# Mutations at the interface of a minibinder with TsaE

The target was the bacterial tRNA threonylcarbamoyladenosine biosynthesis protein TsaE.

Target sequence: MPRFFFTTASEKETQALGEKLGAALQDGAVVLLDGEIGAGKTCFTRGLAKGLGLDPDDVASPTFTLVHEHRNGRRLYHMDLYRLSSAREAEEGGLMEYFAEDAVAVVEWPAPIAGMIGPGAVRVGIAVGVTDDERKITMDIPEGMAFGPEGI

Starting sequence of the 74-residue minibinder: QISLRDLLKKLGKDESEIDEIIAAAESGAIVYIKKSKDDPLLKEVLKLLENSSVEGFEVEYDDKNGFLVIKKKQ

In silico complex, binder last:
Amino acid sequence: MPRFFFTTASEKETQALGEKLGAALQDGAVVLLDGEIGAGKTCFTRGLAKGLGLDPDDVASPTFTLVHEHRNGRRLYHMDLYRLSSAREAEEGGLMEYFAEDAVAVVEWPAPIAGMIGPGAVRVGIAVGVTDDERKITMDIPEGMAFGPEGI
Amino acid sequence: QISLRDLLKKLGKDESEIDEIIAAAESGAIVYIKKSKDDPLLKEVLKLLENSSVEGFEVEYDDKNGFLVIKKKQ
Repeated sequence: MPRFFFTTASEKETQALGEKLGAALQDGAVVLLDGEIGAGKTCFTRGLAKGLGLDPDDVASPTFTLVHEHRNGRRLYHMDLYRLSSAREAEEGGLMEYFAEDAVAVVEWPAPIAGMIGPGAVRVGIAVGVTDDERKITMDIPEGMAFGPEGI
Repeated sequence: QISLRDLLKKLGKDESEIDEIIAAAESGAIVYIKKSKDDPLLKEVLKLLENSSVEGFEVEYDDKNGFLVIKKKQ
């Protein structure tokens, strides 16, 4: 599985990296997005939505609602599992149905379901760097996905 | 030849960040470090790379995108 490690120096650059990933995603793709509070997961997701052709300004974390759907030709399910304590809660809440073949799923705080997701998922980690705007971003990209950071 | 650690020190990275970058590069990850081509530490590093290789790694600067790119040698 191809792996990448980036440093970014601003929210704009973090969003641009998300956009490059979003542009490479096909329907049925799952992105597991891990990182501490304030690390930039939602900023990255705004970029990802833009790369799918969706409006980044519509993106806000669905911490309390669990799932937001975004649709404009392409479909994105944006999930936030921060409030879940187990995989059982995710299954009983019907969340597994959002991993549909005709949509992209992006999951913030994926730990409750990470063991249930197959090896074909994109795995992204975001951490704060040395300065307030710097981020350290790791990506595990499934084989055969055409991803490269050109144009960032 | 120079070590990747010494290169990263010259680039102004602290020891914790260097450890993380080296661990990523050693694991086979492609490392992208955002640096402006006008950064004086980057200029010193690029000058060093004109005459030296980095032991175990390919290192080059992507001027178009502003990344120092580090890959483990095969």

All structures and binding outcomes described here came from computational predictions of the interface, and none was measured.

## The second helix and an outlying loop

The first candidate carried p.Glu17Tyr in the binder's second helix, and its predicted binding strength was level with that of the starting design, the initial baseline. Glu17 had lain close to the like charge of target Glu134. Tyrosine replaced that pairing with a hydrogen bond and rested against target Val130, Glu134 and Lys136. These favorable-looking contacts brought no evident benefit, and the mutation was not retained.

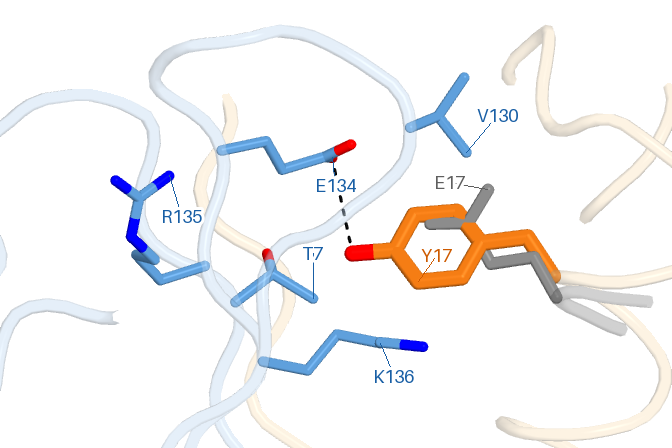
The p.Glu17Tyr site, with the old side chain in gray, the new one in orange and target residues, including Val130, Glu134 and Lys136, in blue. Dashes in these pictures mark polar contacts in a single prediction; the discussion ignores those that don't recur across predictions.

Introducing p.Ala24Leu farther along the helix gave tighter predicted binding. Both residues lay against target Phe5, but the larger leucine probably covered more of the aromatic ring. This apparently outweighed the loss of binder Glu20's packing against target Lys136 and of binder Ser27's hydrogen bond to target Arg3. The candidate became the baseline.

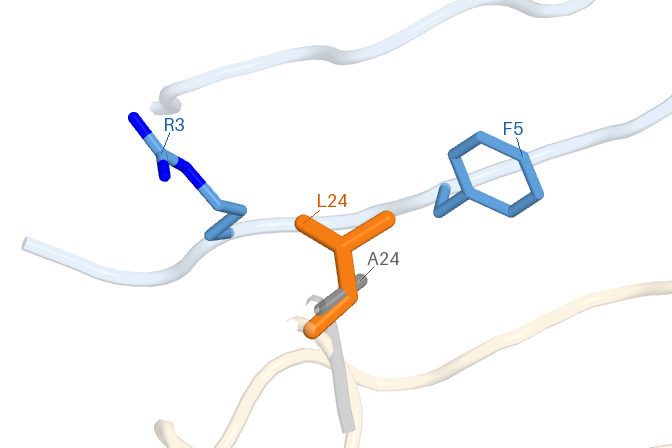
The p.Ala24Leu site with target Arg3 and Phe5.

With p.Asp63Glu in place, the binder was expected to hold the target about as well as before. Neither acid made a lasting target contact from this loop, so the extra methylene presumably had little to act on. Asp63 was kept.

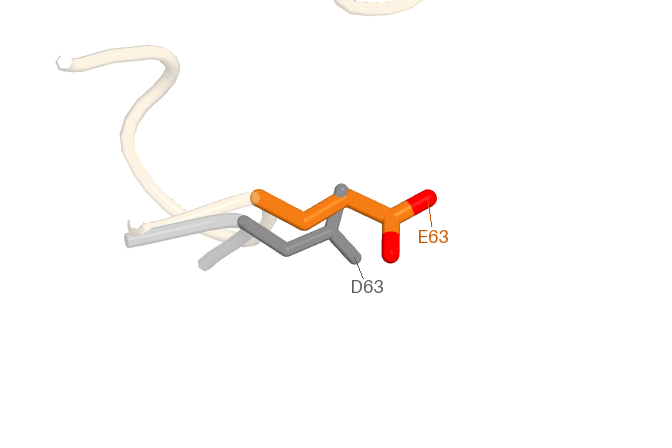
The p.Asp63Glu site, with no target residue near enough to be drawn.

## The first strand and nearby loops

The paired mutations p.Ala29Gly and p.Ile30Pro severely impaired predicted binding. In the loop leading into the binder's first strand, Ala29 had rested on target Arg3, while Ile30 touched target Phe4 and formed backbone hydrogen bonds with Arg3 and Phe5. The candidate could not be placed reliably on the target and was discarded. Glycine loosens a backbone and proline removes an amide hydrogen, so either could have disturbed the pairing; this candidate alone could not distinguish them.

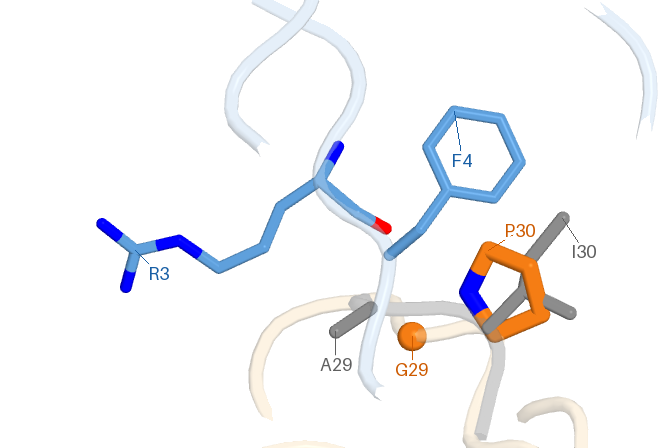
The p.Ala29Gly and p.Ile30Pro variant laid onto the earlier pose, with target Arg3 and Phe4.

The p.Ile33Arg candidate was predicted to bind much less tightly than the baseline. Ile33, in the first strand, had only grazed target Thr7, yet arginine left the complex without a dependable pose. A branched hydrophobic residue may have been needed to support the binder's own sheet, a role poorly suited to a long, charged side chain. Ile33 stayed.

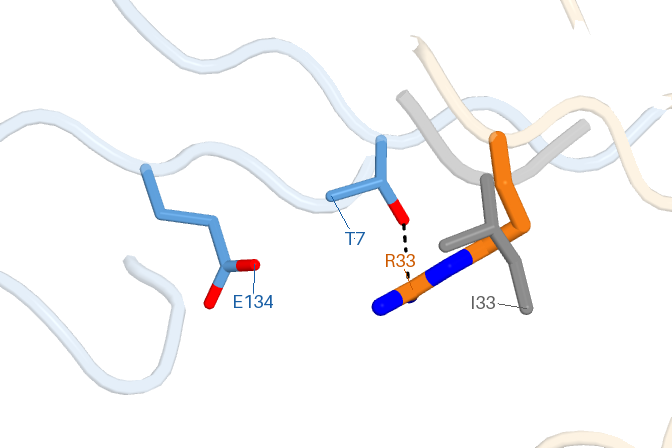
The p.Ile33Arg site with target Thr7 and Glu134.

For p.Asn65Arg, computed binding strength fell below the baseline. Arginine preserved this binder loop's contact with target Ile152 and added a hydrogen bond to the backbone of target Pro149, while binder Glu17 lost touch with target Val130. The new bond may not have repaid the cost of ordering a flexible side chain, and the mutation was dropped.

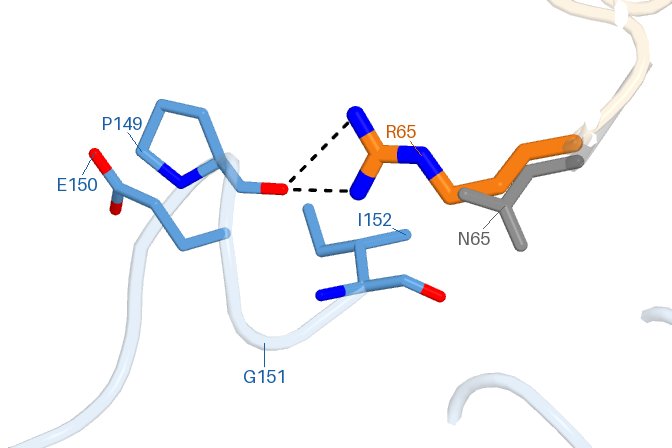
The p.Asn65Arg site with target Pro149, Glu150, Gly151 and Ile152.

Introducing p.Lys13Leu together with p.Ile30Pro, both in binder loops, tightened predicted binding. Leu13 gave up the lysine's salt bridge to target Glu134 and made no stable contact in its place. Pro30 kept a backbone hydrogen bond to target Arg3, lost the one to Phe5, and lay against Pro2 instead of Phe4.

The whole binder shifted. Its Glu17 left target Val130 and Glu134 for a salt bridge with Lys136, and its Glu20 exchanged target Lys136 for Arg3. Proline, which cannot donate a backbone hydrogen bond, plausibly encouraged this new alignment, in which both acids met positive charges. Neither mutation was tested alone, and both entered the baseline.

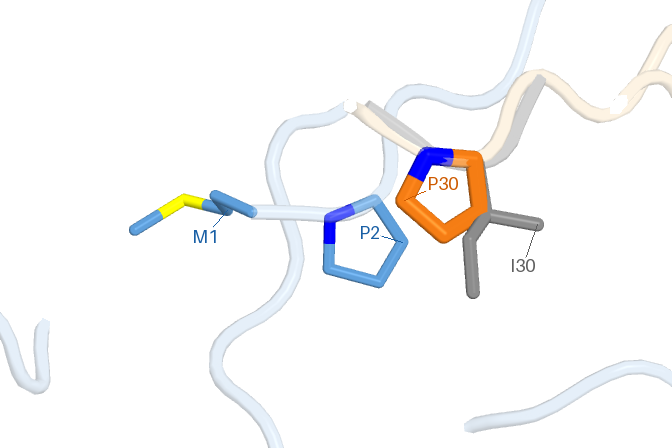
The p.Ile30Pro site with target Met1 and Pro2, the old binder laid onto the new pose.

On this background, p.Ala29Gly was expected to make the binder far weaker. Alanine and glycine both merely brushed target Met1, so the contacts offered no explanation. Added flexibility just before the pairing strand was a possible cause, and the result suggested that glycine had also harmed the earlier double mutant. Ala29 was retained.

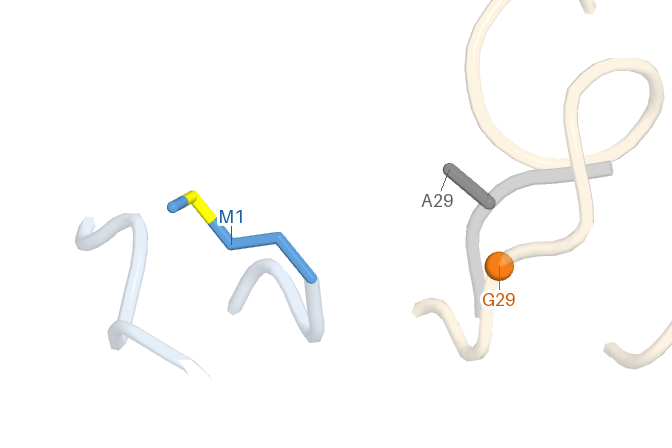
The p.Ala29Gly site with target Met1.

## The aromatic cluster

The mutation p.Tyr32Phe, in the binder's first strand, greatly impaired predicted binding. Phenylalanine preserved tyrosine's packing against target Pro2, Phe4 and Pro149, along with its backbone hydrogen bonds to Arg3 and Phe5. However, binder Lys34 lost its hydrogen bond to the backbone of target Ile152. The hydroxyl may have helped organize this region indirectly, although the size of the effect was hard to account for. Tyr32 stayed.

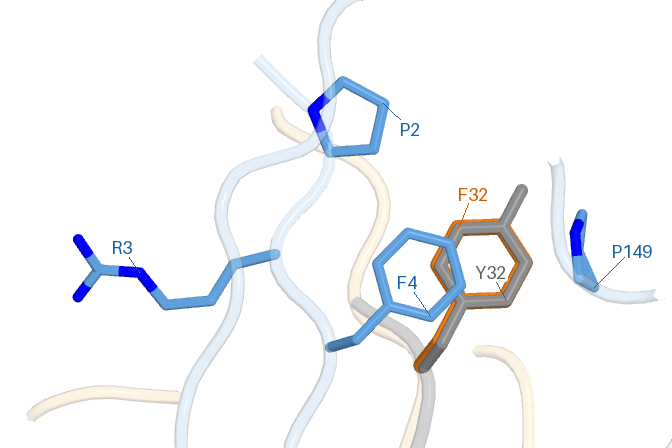
The p.Tyr32Phe site with target Pro2, Arg3, Phe4 and Pro149.

The p.Phe67Leu candidate, altered in the binder's third strand, was modelled as binding far less tightly than the baseline. Phe67 had reached target Phe4, Phe6 and Pro149, whereas leucine reached only Pro149. Binder Asn65 also traded its contact with target Glu150 for a hydrogen bond to the Pro149 backbone. The smaller side chain probably left this aromatic patch underfilled, and it was not adopted.

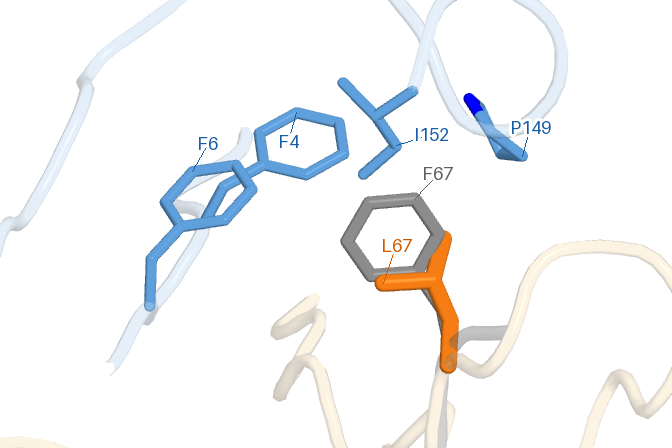
The p.Phe67Leu site with target Phe4, Phe6, Pro149 and Ile152.

## The acidic face of the helix

Predicted binding strength for p.Glu17Met was lower than for the baseline. Methionine still lay against target Lys136 and also reached Phe5, but could not form glutamate's salt bridge. Binder Asp14 paired with Lys136 instead, apparently without making up the loss. Glu17 was kept: replaceable when it faced an acid in the earlier pose, it seemed useful now that it faced a lysine.

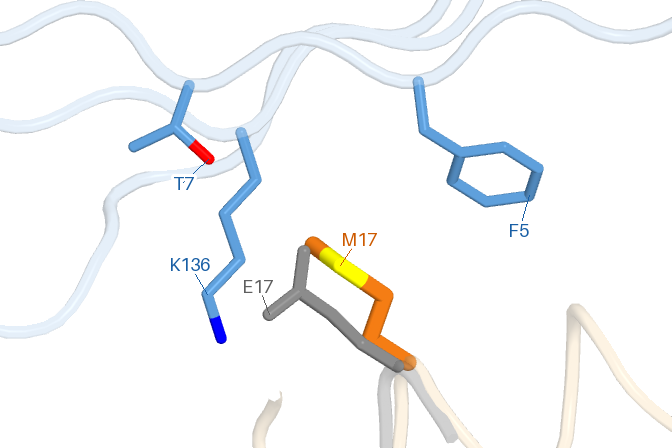
The p.Glu17Met site with target Phe5, Thr7 and Lys136.

Introducing p.Glu20Asp loosened predicted binding. Glu20 had formed a salt bridge with target Arg3 and rested against Phe5, while aspartate sustained neither contact. Because the charge was unchanged, the shorter reach was the likely cause. The baseline retained glutamate.

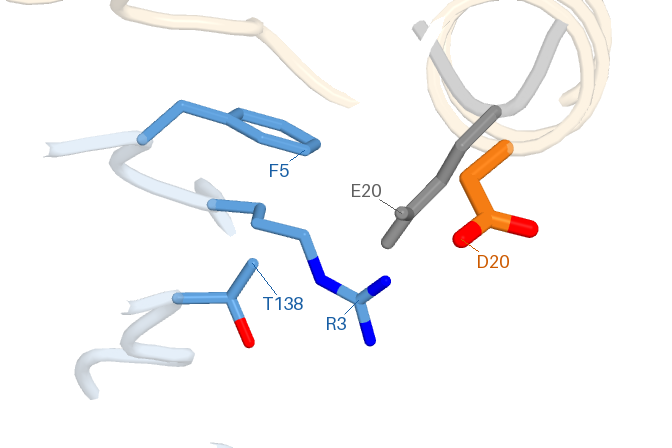
The p.Glu20Asp site with target Arg3, Phe5 and Thr138.

With p.Asp14Ser and p.Glu17Leu in place, the binder was expected to hold the target far more weakly. Loop position 14 had no persistent target contact before or after, and Leu17 touched target Phe5 but abandoned Lys136. The pair removed both the existing salt bridge and the aspartate that had stood in for it in the methionine candidate. That could explain the larger loss, although the individual effects were not separated. Neither mutation was kept.

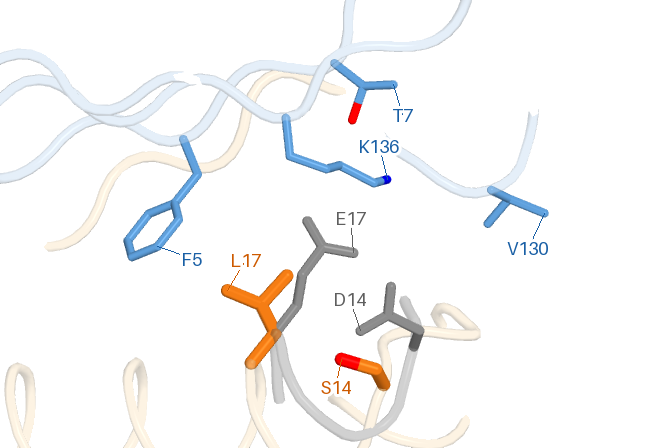
The p.Asp14Ser and p.Glu17Leu variant with target Phe5, Thr7, Val130 and Lys136.

## The strand pairing and adjoining helix

The mutation p.Pro30Trp impaired predicted binding. Proline had touched target Pro2 and bonded to the Arg3 backbone; tryptophan formed backbone bonds with both Arg3 and Phe5 and lay against Phe4 and Pro149. The binder shifted toward its earlier arrangement, with Glu17 again near target Glu134 and Glu20 paired with target Lys136 instead of Arg3. Since binder Leu13 was still present, this suggested that proline held the newer alignment, which was worth more than additional local contacts. Pro30 stayed.

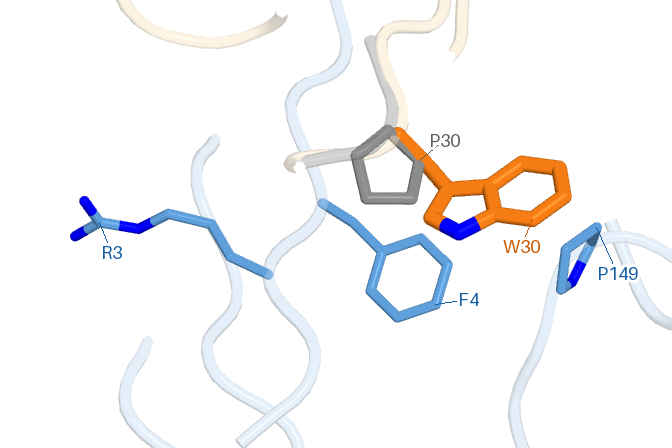
The p.Pro30Trp site with target Arg3, Phe4 and Pro149, the old binder laid onto the new pose.

The candidate combining p.Ile33Tyr and p.Asp62Asn was predicted to bind much less tightly than the baseline. Tyr33 packed against target Phe5, which isoleucine had only skimmed, while position 62, in the binder's second strand, made no steady contact in either form. Elsewhere, binder Glu17, Pro30 and Asn65 lost their packing with target Lys136, Pro2 and Glu150, respectively. The bulky ring may have unsettled the interface, but an effect of Asn62 could not be excluded. Both were discarded.

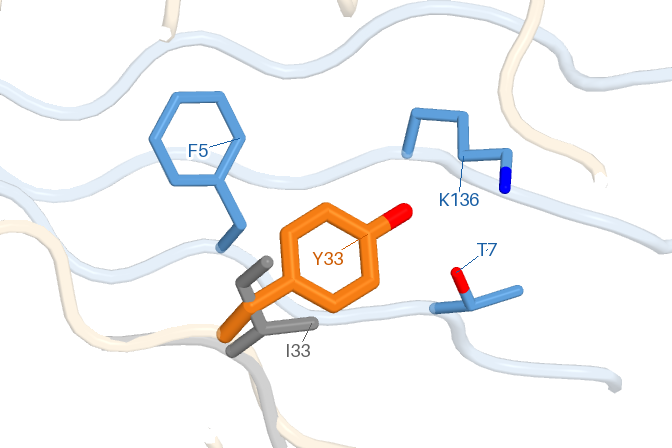
The p.Ile33Tyr site with target Phe5, Thr7 and Lys136.

For p.Lys34Thr, computed binding strength was far below the baseline. From the first strand, Lys34 had paired with the backbone of target Phe5, lain along Phe6 and hydrogen-bonded to the backbone of Ile152. The threonine candidate yielded no trustworthy pose. Although threonine suits strands, it was probably too short to reproduce lysine's side-chain contacts, and lysine was retained.

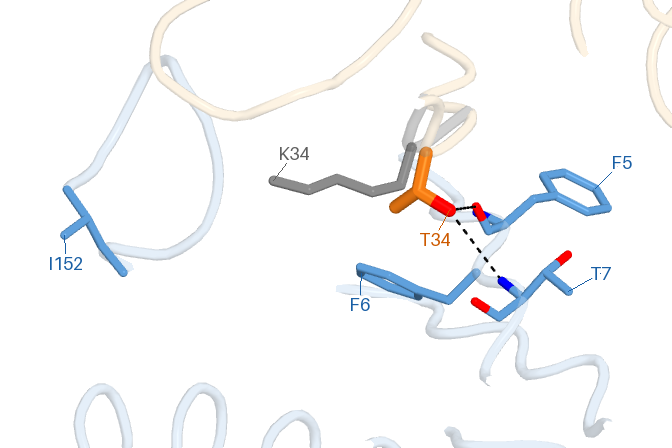
The p.Lys34Thr site with target Phe5, Phe6, Thr7 and Ile152.

Introducing p.Glu20Met and p.Val31Tyr made predicted binding much looser. Glu20 in the helix and Val31 in the first strand had both touched target Phe5, and Glu20 had also formed the salt bridge to target Arg3. No reliable placement was found for the candidate. Loss of the charge, crowding around Phe5, or both could have been responsible, and the baseline was unchanged.

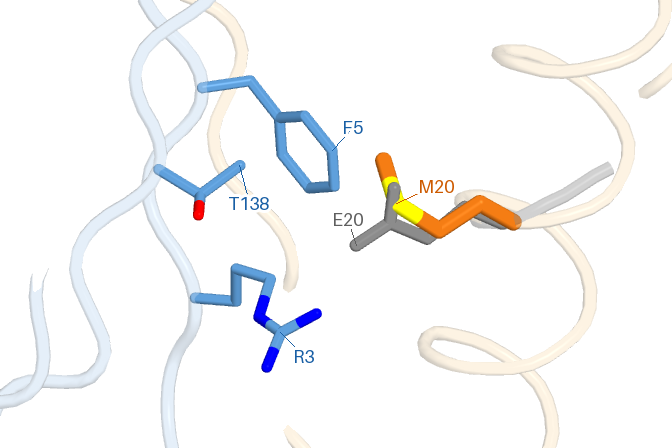
The p.Glu20Met site with target Arg3, Phe5 and Thr138, the variant laid onto the earlier pose.

With the reversion p.Leu24Ala in place, the binder was expected to bind the target better. Leucine had touched target Arg3 and Phe5, whereas alanine touched only Arg3, and binder Pro30 lost its packing against target Pro2. The contacts therefore did not explain the gain. Possibly the bulk that had helped in the original pose prevented the helix from settling in the shifted one. Alanine was carried forward.

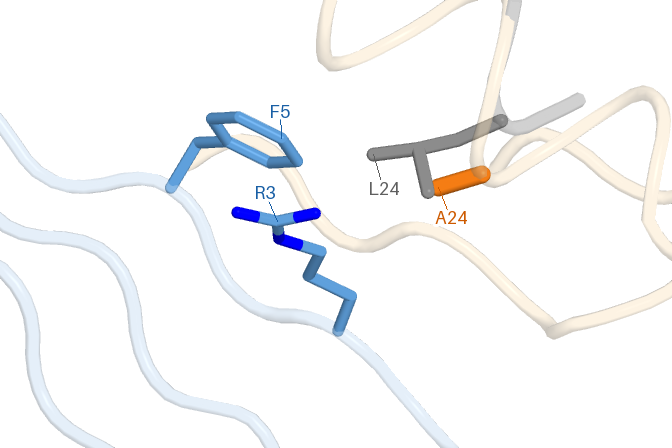
The p.Leu24Ala site with target Arg3 and Phe5.

## What TsaE asked of a binder

That candidate was the best overall. It differed from the starting design only by p.Lys13Leu and p.Ile30Pro, yet its predicted binding was far stronger and its interface was modelled with confidence.

Final sequence: QISLRDLLKKLGLDESEIDEIIAAAESGAPVYIKKSKDDPLLKEVLKLLENSSVEGFEVEYDDKNGFLVIKKKQ

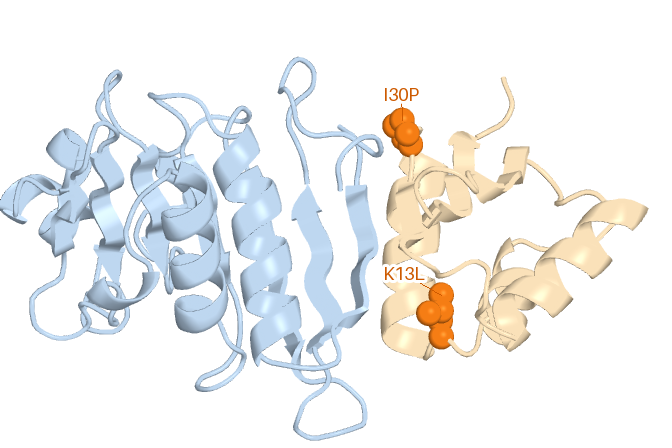
The final complex, with the target in pale blue, the binder in pale orange and side chains that differ from the start as orange spheres.

The predictions favored a binder that paired its backbone with the target's N-terminal strand at Arg3 and Phe5, through binder positions 30, 32 and 34. Proline at 30 appeared to set the alignment, with alanine preferred to glycine before it; the contribution of Leu13 remained unresolved.

On one face of that strand, target Phe4 and Phe6, together with Pro149 and Ile152, called for large side chains: tyrosine at binder position 32, phenylalanine at 67 and the long lysine at 34. On the other face, binder Ile21, Val31 and Ile33 surrounded target Phe5 with aliphatic groups. Beside them, the predictions favored glutamates at binder positions 17 and 20, long enough to reach target Lys136 and Arg3, and a small residue at 24 in this pose.

The models argued against neutralizing or shortening those acids, trimming positions 32, 34 or 67, and placing arginine at 33 or 65. Added bulk at 31 or 33 was also suspect, though tyrosine at either was tested only alongside another mutation. Extra contacts alone were a poor guide, since the preferred side chain depended on how the binder sat along the target strand.